Designing a minibinder against a bacterial RelE family toxin

The chemical problem on this RelE family toxin is a mixed surface. Its strands display leucine, valine and isoleucine next to charged side chains and exposed backbone, so a binder has to cover greasy patches without stranding the polar groups around them. Ours is a helical minibinder of 76 residues. Nothing here has been measured: the structures and the binding outcomes are all predictions.

Target: MAIRSFLHPGLERFARTGDTSGIVAQHAPKLNQLLAQLSFSGGSSLHLKQVPGFHSVKLKFQTELYAVKVNASWRLIFRIENGEICDLDYVQYH

Starting binder: MLSPEQKRELREELREIVEQARELGVHPMAVLAREVLGYLMQKGVSRKEAQRIVRAGEPIRQALYGEIIEEIMAEQ

Folding the sequences together gives this model.
């Protein structure tokens, strides 16, 4: 609903169906928590700043790229457009 | 094969990518992919098609930029 698009197909499948085959299965509880937090944020950076590990940078060809922490080694990264989470990705730090 | 001048210019652009990646806590290749995604959509490519192109292009970006990115990361 508040998440318009996914860049990561395995995360999208997990979010829509609960299928863990495209993610690190042990991350599933945390990913569910983060997906809910992103969905309830309404794309508001004020609410997102409350999520652990929140960071943002400005890119040349996009507005702002945001990150939130899954754990020490993993992040969710995304953009915000018109109050919606866009191009949600699930990436490893190392 | 890039000229020495082209390589220097590319390296400077990639330094910004590496710094942004450090701030976000992700690998620089993830930030580079995001710059490509943004560029394609700015040029009018649909979001879905731009995402497909970005995913398919990962091996190409790794081949073109991976070594330089590793060198920059090692300087820090």
């Amino acid at each position: 609903m508040a998440i318009r698009s996914f860049l990561h197909p395995g995360l999208e499948r997990f979010a829509r169906t609960g299928d863990t085959s495209g993610i690190v299965a042990q991350h599933a509880p945390k990913l569910n928590q983060l997906l809910a937090q992103l969905s309830f944020s309404g794309g508001s950076s004020l609410h997102l700043k409350q999520v652990p590990g929140f960071h943002s940078v400005k890119l040349k060809f996009q507005t702002e790229l945001y990150a939130v922490k899954v754990n020490a080694s993993w992040r969710l990264i995304f953009r915000i457009e018109n109050g919606e989470i866009c191009d949600l990705d699930y990436v490893q730090y190392h | 094969m890039l000229s020495p001048e082209q390589k220097r210019e590319l390296r400077e652009e990639l330094r910004e990518i590496v710094e942004q990646a450090r701030e976000l806590g992700v690998h620089p290749m993830a930030v580079l992919a995001r710059e490509v995604l943004g560029y394609l959509m700015q040029k009018g490519v649909s979001r879905k098609e731009a995402q497909r192109i970005v995913r398919a292009g990962e091996p190409i970006r790794q081949a073109l930029y991976g070594e330089i990115i590793e060198e920059i990361m090692a300087e820090q």

Every mutation is on the binder. Each variant is built on the best design so far, the incumbent, and only a variant that beats it passes its mutations on.

1. The first variant combines V31L and R55Y. V31 in helix 2 grazes target L59, while R55 in helix 3 hydrogen bonds to the backbone of target L7 and rests on P9. Swap in the pair and the binder ends up predicted to be much weaker. No reliable pose emerges, so there are no new contacts to inspect. Losing the arginine's backbone bond is a plausible cause, but the two mutations cannot be separated here.

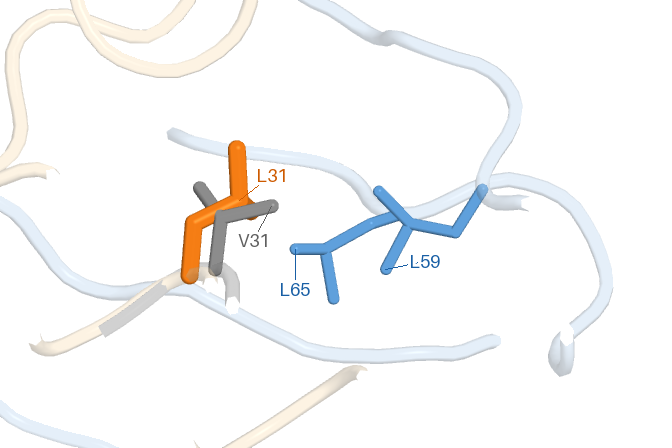
V31L beside target L59 and L65, with the old side chain gray, the new one orange and target residues blue, as in all the close-ups. Here and below, any dashes link polar atoms that lie close in one sampled model; some don't hold up in repeat predictions, and the text doesn't count them.

2. Next come E23L and V26L. E23 in helix 1 lies against target V57, and V26, in the following loop, against target R75 and V91. Under these mutations, predicted affinity moves downward. L23 keeps V57 and makes a backbone hydrogen bond to target H55, while L26 trades V91 for I77. Binder R34 loses its bond to the I77 backbone, and both R34 and L37 stop packing on target D87. Despite some gains elsewhere, the leucines may be unseating helix 2.

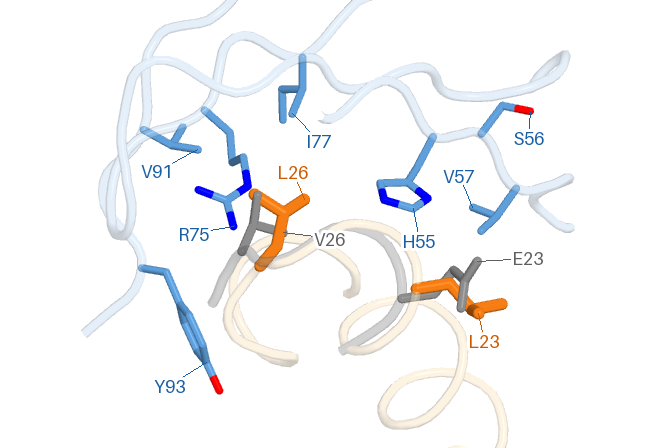
V26L and E23L with target H55, S56, V57, R75, I77, V91 and Y93.

3. This variant carries L24E and E35R. L24 in helix 1 nestles among target H55, S56, V57, L65 and A67. E35 in helix 2 touches target L59 and K60 and hydrogen bonds to the backbone of K60 and F61. The computed result is a large loss relative to the incumbent, with no trustworthy pose. Either mutation could be responsible: one puts a charge into a largely nonpolar patch, and the other brings a positive side chain up to a lysine.

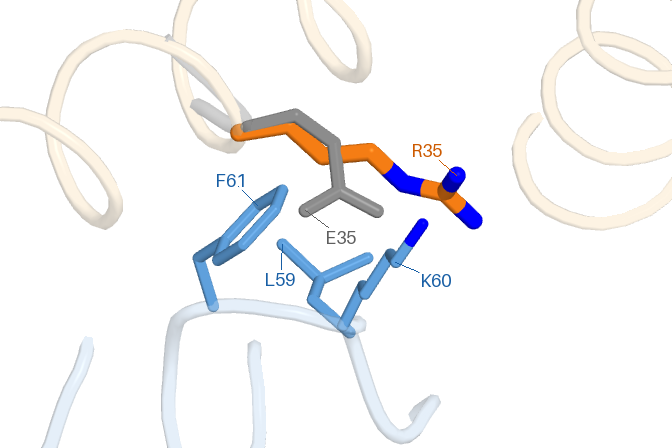
E35R, with the variant laid onto the earlier design's pose, near target L59, K60 and F61.

4. Q20Y is paired with R55F. Q20 in helix 1 contacts target V57 and hydrogen bonds to the K58 backbone, and R55 holds the backbone of target L7. Prediction places the pair far below the incumbent, and the complex cannot be modelled with confidence. Two flexible polar side chains have become rigid rings, which may cost both backbone bonds.

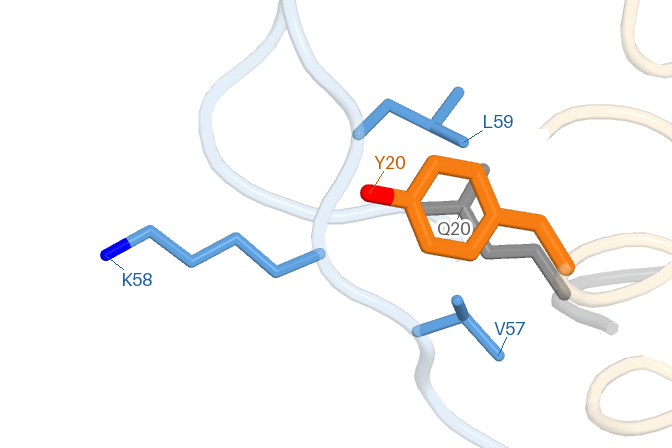
Q20Y near target V57, K58 and L59.

5. Now take Q20N with M41L. Q20 has its V57 contact and K58 backbone bond on the target, while M41 in helix 2 only brushes target Q62, R79 and D87. Swap these in and the binder ends up much stronger in the prediction, so this becomes the incumbent. N20 lies on V57 and L59 without the K58 bond, L41 remains peripheral, and binder E35 loses its bond to the target F61 backbone. These contacts do not explain so large a gain, and neither mutation can claim it alone.

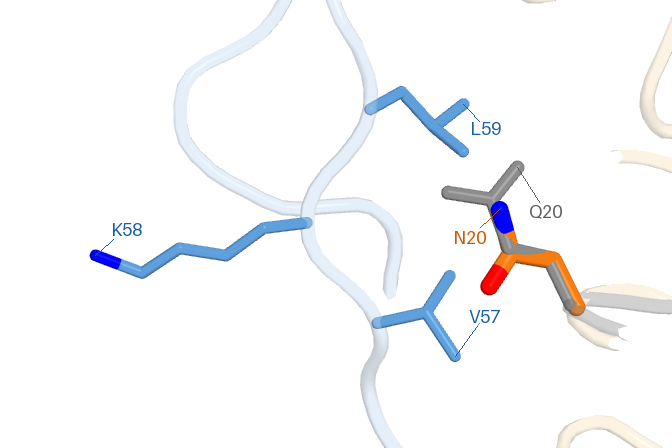
Q20N near target V57, K58 and L59.

6. E35H replaces the glutamate that sits on target L59 and hydrogen bonds to the K60 backbone. Under E35H, modelled affinity moves sharply downward. H35 retains the L59 contact but not the bond. A bulky, rigid ring may simply fit poorly against this stretch of backbone.

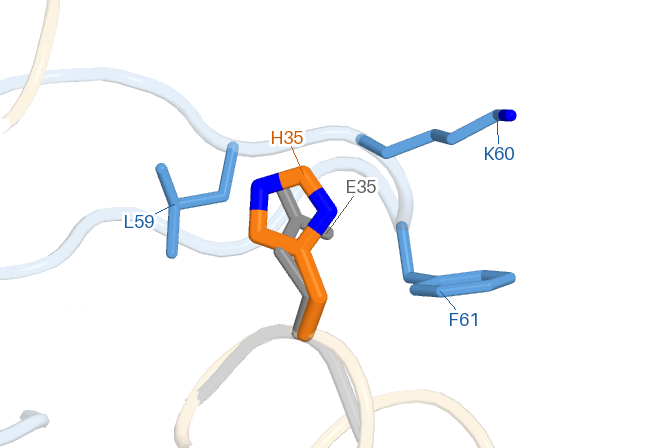
E35H beside target L59, K60 and F61.

7. E16W changes a helix 1 residue with no consistent target contact. The predicted result is a loss relative to the incumbent. W16 does reach target L59 and K60, so added contact is not automatically useful. Perhaps the indole repays too little for removing a negative charge near the lysine.

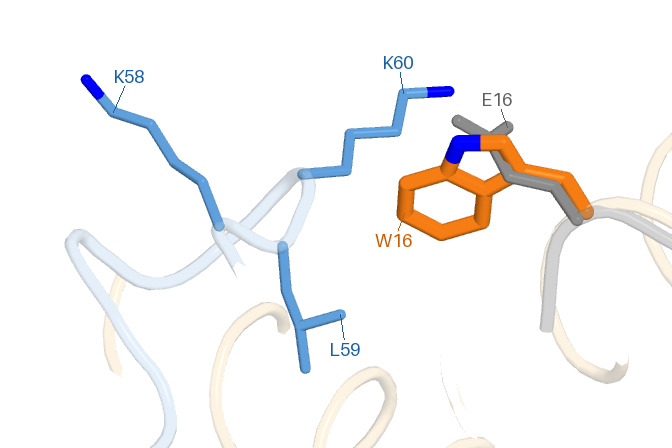
E16W near target K58, L59 and K60.

8. A30D and Q42E both add acids to helix 2, where A30 touches target V91 and Q42 touches target F61. The calculation places this variant above the incumbent, and both mutations are carried forward. Each new residue keeps its predecessor's partner. Binder E23 gains a hydrogen bond to target H55, while binder N20 slips off L59 and R55 off P9. A small adjustment of the pose might help, but the contacts offer no clear cause.

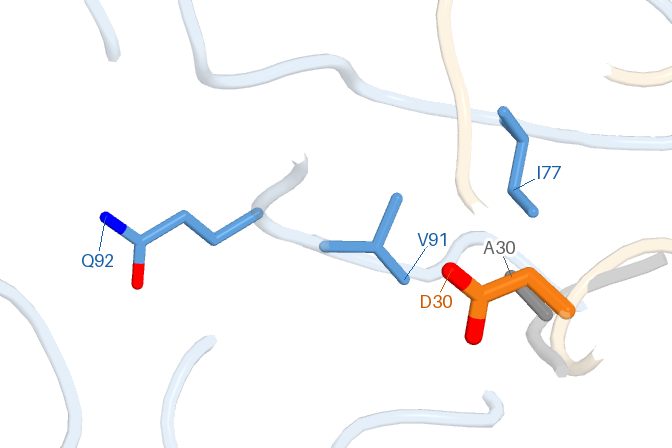
A30D with target I77, V91 and Q92.

9. E23Y comes with E35D. E23 now hydrogen bonds to target H55 and touches V57, and E35 contacts target L59 and K60 and bonds to the K60 backbone. Swap in both and the binder ends up a weaker predicted binder. Y23 lies against H55 and V57, and the shorter D35 reaches only K60. Both hydrogen bonds are gone, which may contribute, though the blame cannot be divided.

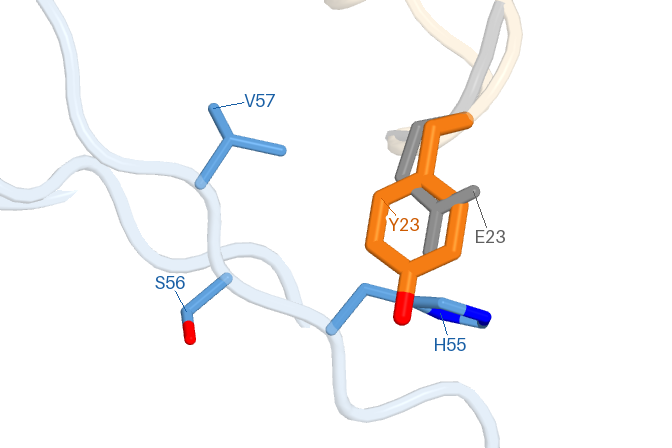
E23Y beside target H55, S56 and V57.

10. E35T puts a small, branched side chain in place of the same glutamate, with its target L59 and K60 contacts. Under E35T, computed affinity hardly moves, and the incumbent stays. T35 settles on target F61, binder N20 regains L59, and binder E23 loses its H55 bond. So the K60 backbone bond looks dispensable, and the trouble with histidine more likely involves shape than that bond alone.

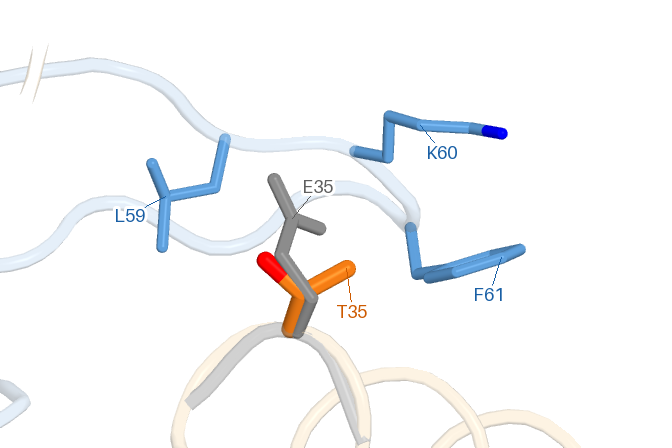
E35T beside target L59, K60 and F61.

11. R34F alters a helix 2 arginine that lies on target L65, I77 and D87 and hydrogen bonds to the backbone of the last two. The predicted result is a gain, making this the new incumbent. F34 keeps those neighbours and adds target L7, F78, R79 and D89, while binder V31 picks up L65. The ring probably fills this partly hydrophobic hollow better, and it removes a positive charge near target R79. That apparently outweighs the lost backbone bonds and the lost salt bridge from binder R47 to target D87.

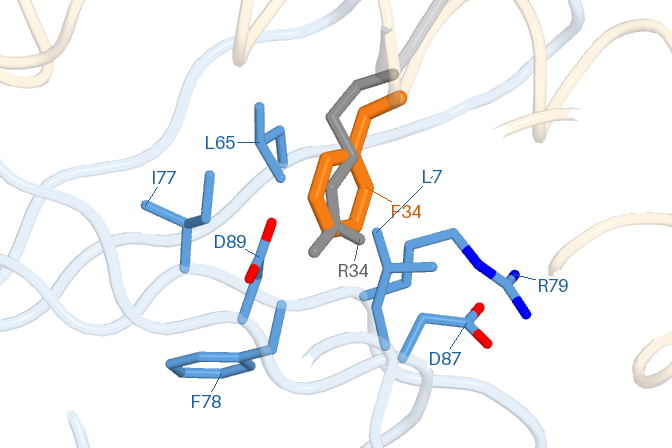
R34F among target L7, L65, I77, F78, R79, D87 and D89.

12. D30N is combined with G38R. D30 touches target V91 and sits near the like-charged D89, while G38 in helix 2 just skims target F61 and T63. Modelling places the pair far below the incumbent. N30 contacts I77 and V91, R38 meets T63, and binder E35 lets go of target K60. Relieving a repulsion ought to help, so I suspect crowding where glycine has become arginine, but neither mutation is tested alone.

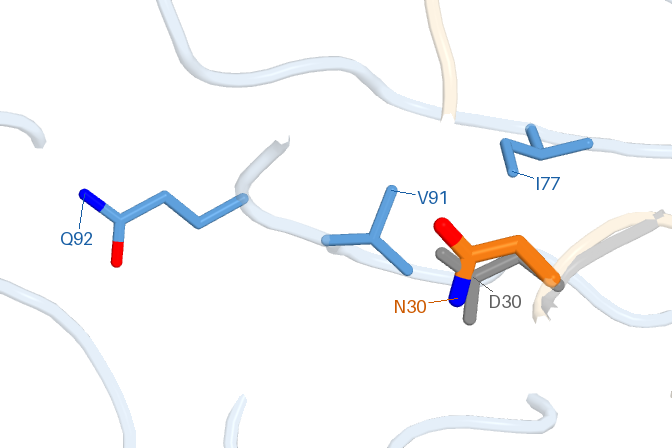
D30N with target I77, V91 and Q92.

13. Here the mutations are L24S and L37F. L24 fills the patch around target V57, L65 and A67 and makes a backbone hydrogen bond to target R75. L37 in helix 2 rests on target D87. Swap them in and the binder ends up far weaker by prediction, with no dependable pose. Serine would leave the patch underfilled, and phenylalanine may crowd the area beside binder F34.

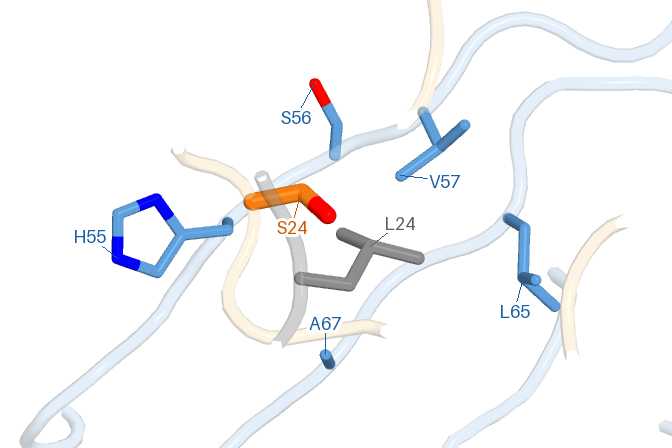
L24S among target H55, S56, V57, L65 and A67.

14. R55F on its own removes the arginine that bonds to the target L7 backbone and contacts P9. Under R55F, expected affinity moves steeply downward, and again no convincing pose is found. Phenylalanine could cover a proline, but it cannot replace the arginine's hydrogen bond. Losing R55 could therefore be enough to explain variants 1 and 4, which leaves V31L and Q20Y unjudged.

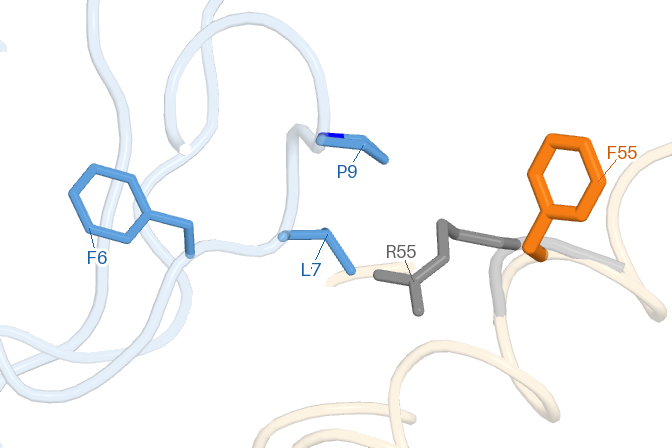
R55F, with the variant laid onto the earlier design's pose, near target F6, L7 and P9.

15. E13K is paired with L24F. E13 in helix 1 forms a salt bridge with target K60, and L24 occupies its patch on target H55, S56, V57, L65 and A67. The computed result is a large loss. K13 has no stable partner. F24 extends to target Y66 and I77, but nearby binder residues E23, V26 and H27 lose target V57, V91 and Y93, respectively. The ring may be prying its neighbours away, with the charge reversal possibly adding to the cost.

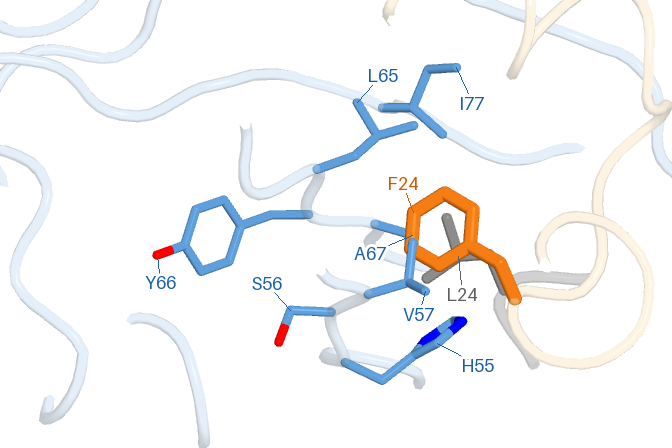
L24F among target H55, S56, V57, L65, Y66, A67 and I77.

16. E13L and E23Q remove two acids, one bridging to target K60 and the other resting on target V57. Prediction places this variant about level with the incumbent, which is retained. L13 scarcely reaches K60 and Q23 keeps V57. Binder E16 takes over the salt bridge to K60, which may be why E13 can be spared.

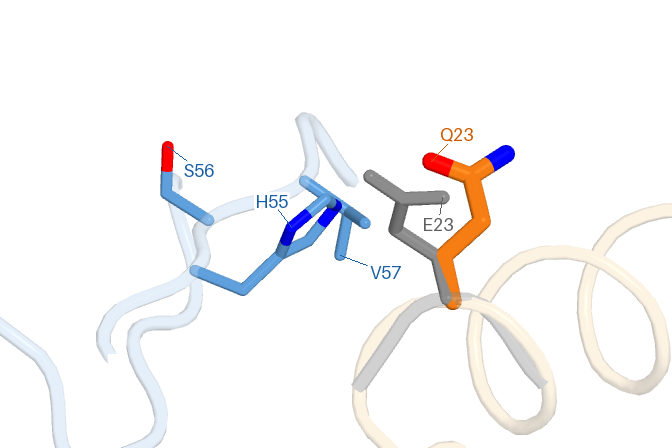
E23Q beside target H55, S56 and V57.

17. G25A comes with L41F. G25 in the loop lightly touches target R75 and Y93, and L41 lightly touches target R79. Swap in both and the binder ends up predicted to bind much like the incumbent, so neither is kept. A25 stays marginal and F41 packs against R79, while binder L24 loses its R75 bond and binder E42 leaves target F61. The gains and losses may roughly cancel.

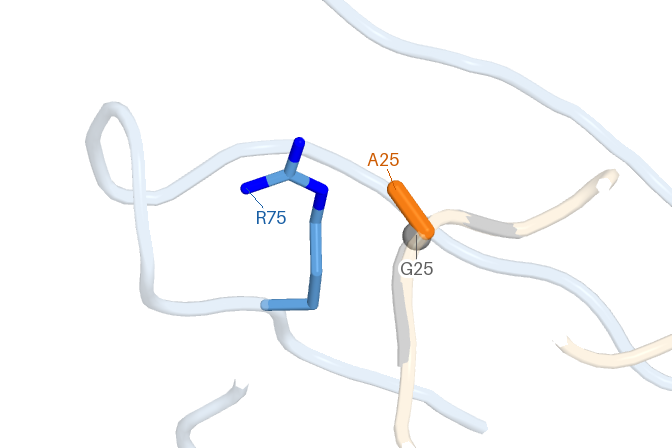
G25A next to target R75.

The best design overall is variant 11, which carries Q20N, A30D, R34F, M41L and Q42E. It is predicted to bind far better than the start, with a confidently modelled interface.

Final binder: MLSPEQKRELREELREIVENARELGVHPMDVLAFEVLGYLLEKGVSRKEAQRIVRAGEPIRQALYGEIIEEIMAEQ

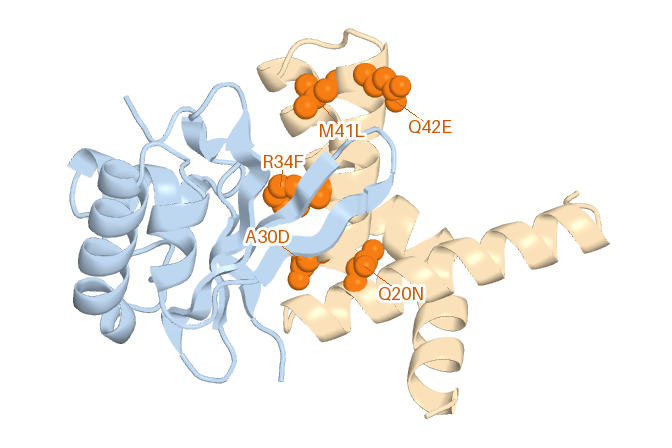
The whole final complex, with the target pale blue, the binder pale orange and side chains that differ from the start as orange spheres.

So what does this target want? The predictions favor nonpolar side chains on its strands and polar ones where its backbone is exposed. The best-supported choices, each tested alone, are phenylalanine at binder position 34, against target L7, L65 and I77, and arginine at 55, bonding to the target L7 backbone. They also favor keeping leucine at 24 on the V57, L65 and A67 patch: charged, smaller and larger replacements all fare badly, though always alongside another mutation.

At binder position 35, the predictions accept glutamate or threonine and disfavor histidine. An acid within reach of target K60 looks useful, whether from binder 13 or 16. N20 with L41, and D30 with E42, are supported only as pairs. Binder R47 and Q51, which meet target E81 and the F6 backbone respectively, belong to the interface but are never varied.

Above all, the predictions argue against an aromatic at 55 and against adding bulk merely to touch more of the target. Tryptophan at 16 and the variants with phenylalanine at 24 or arginine at 38 all reach new surface and still lose predicted affinity.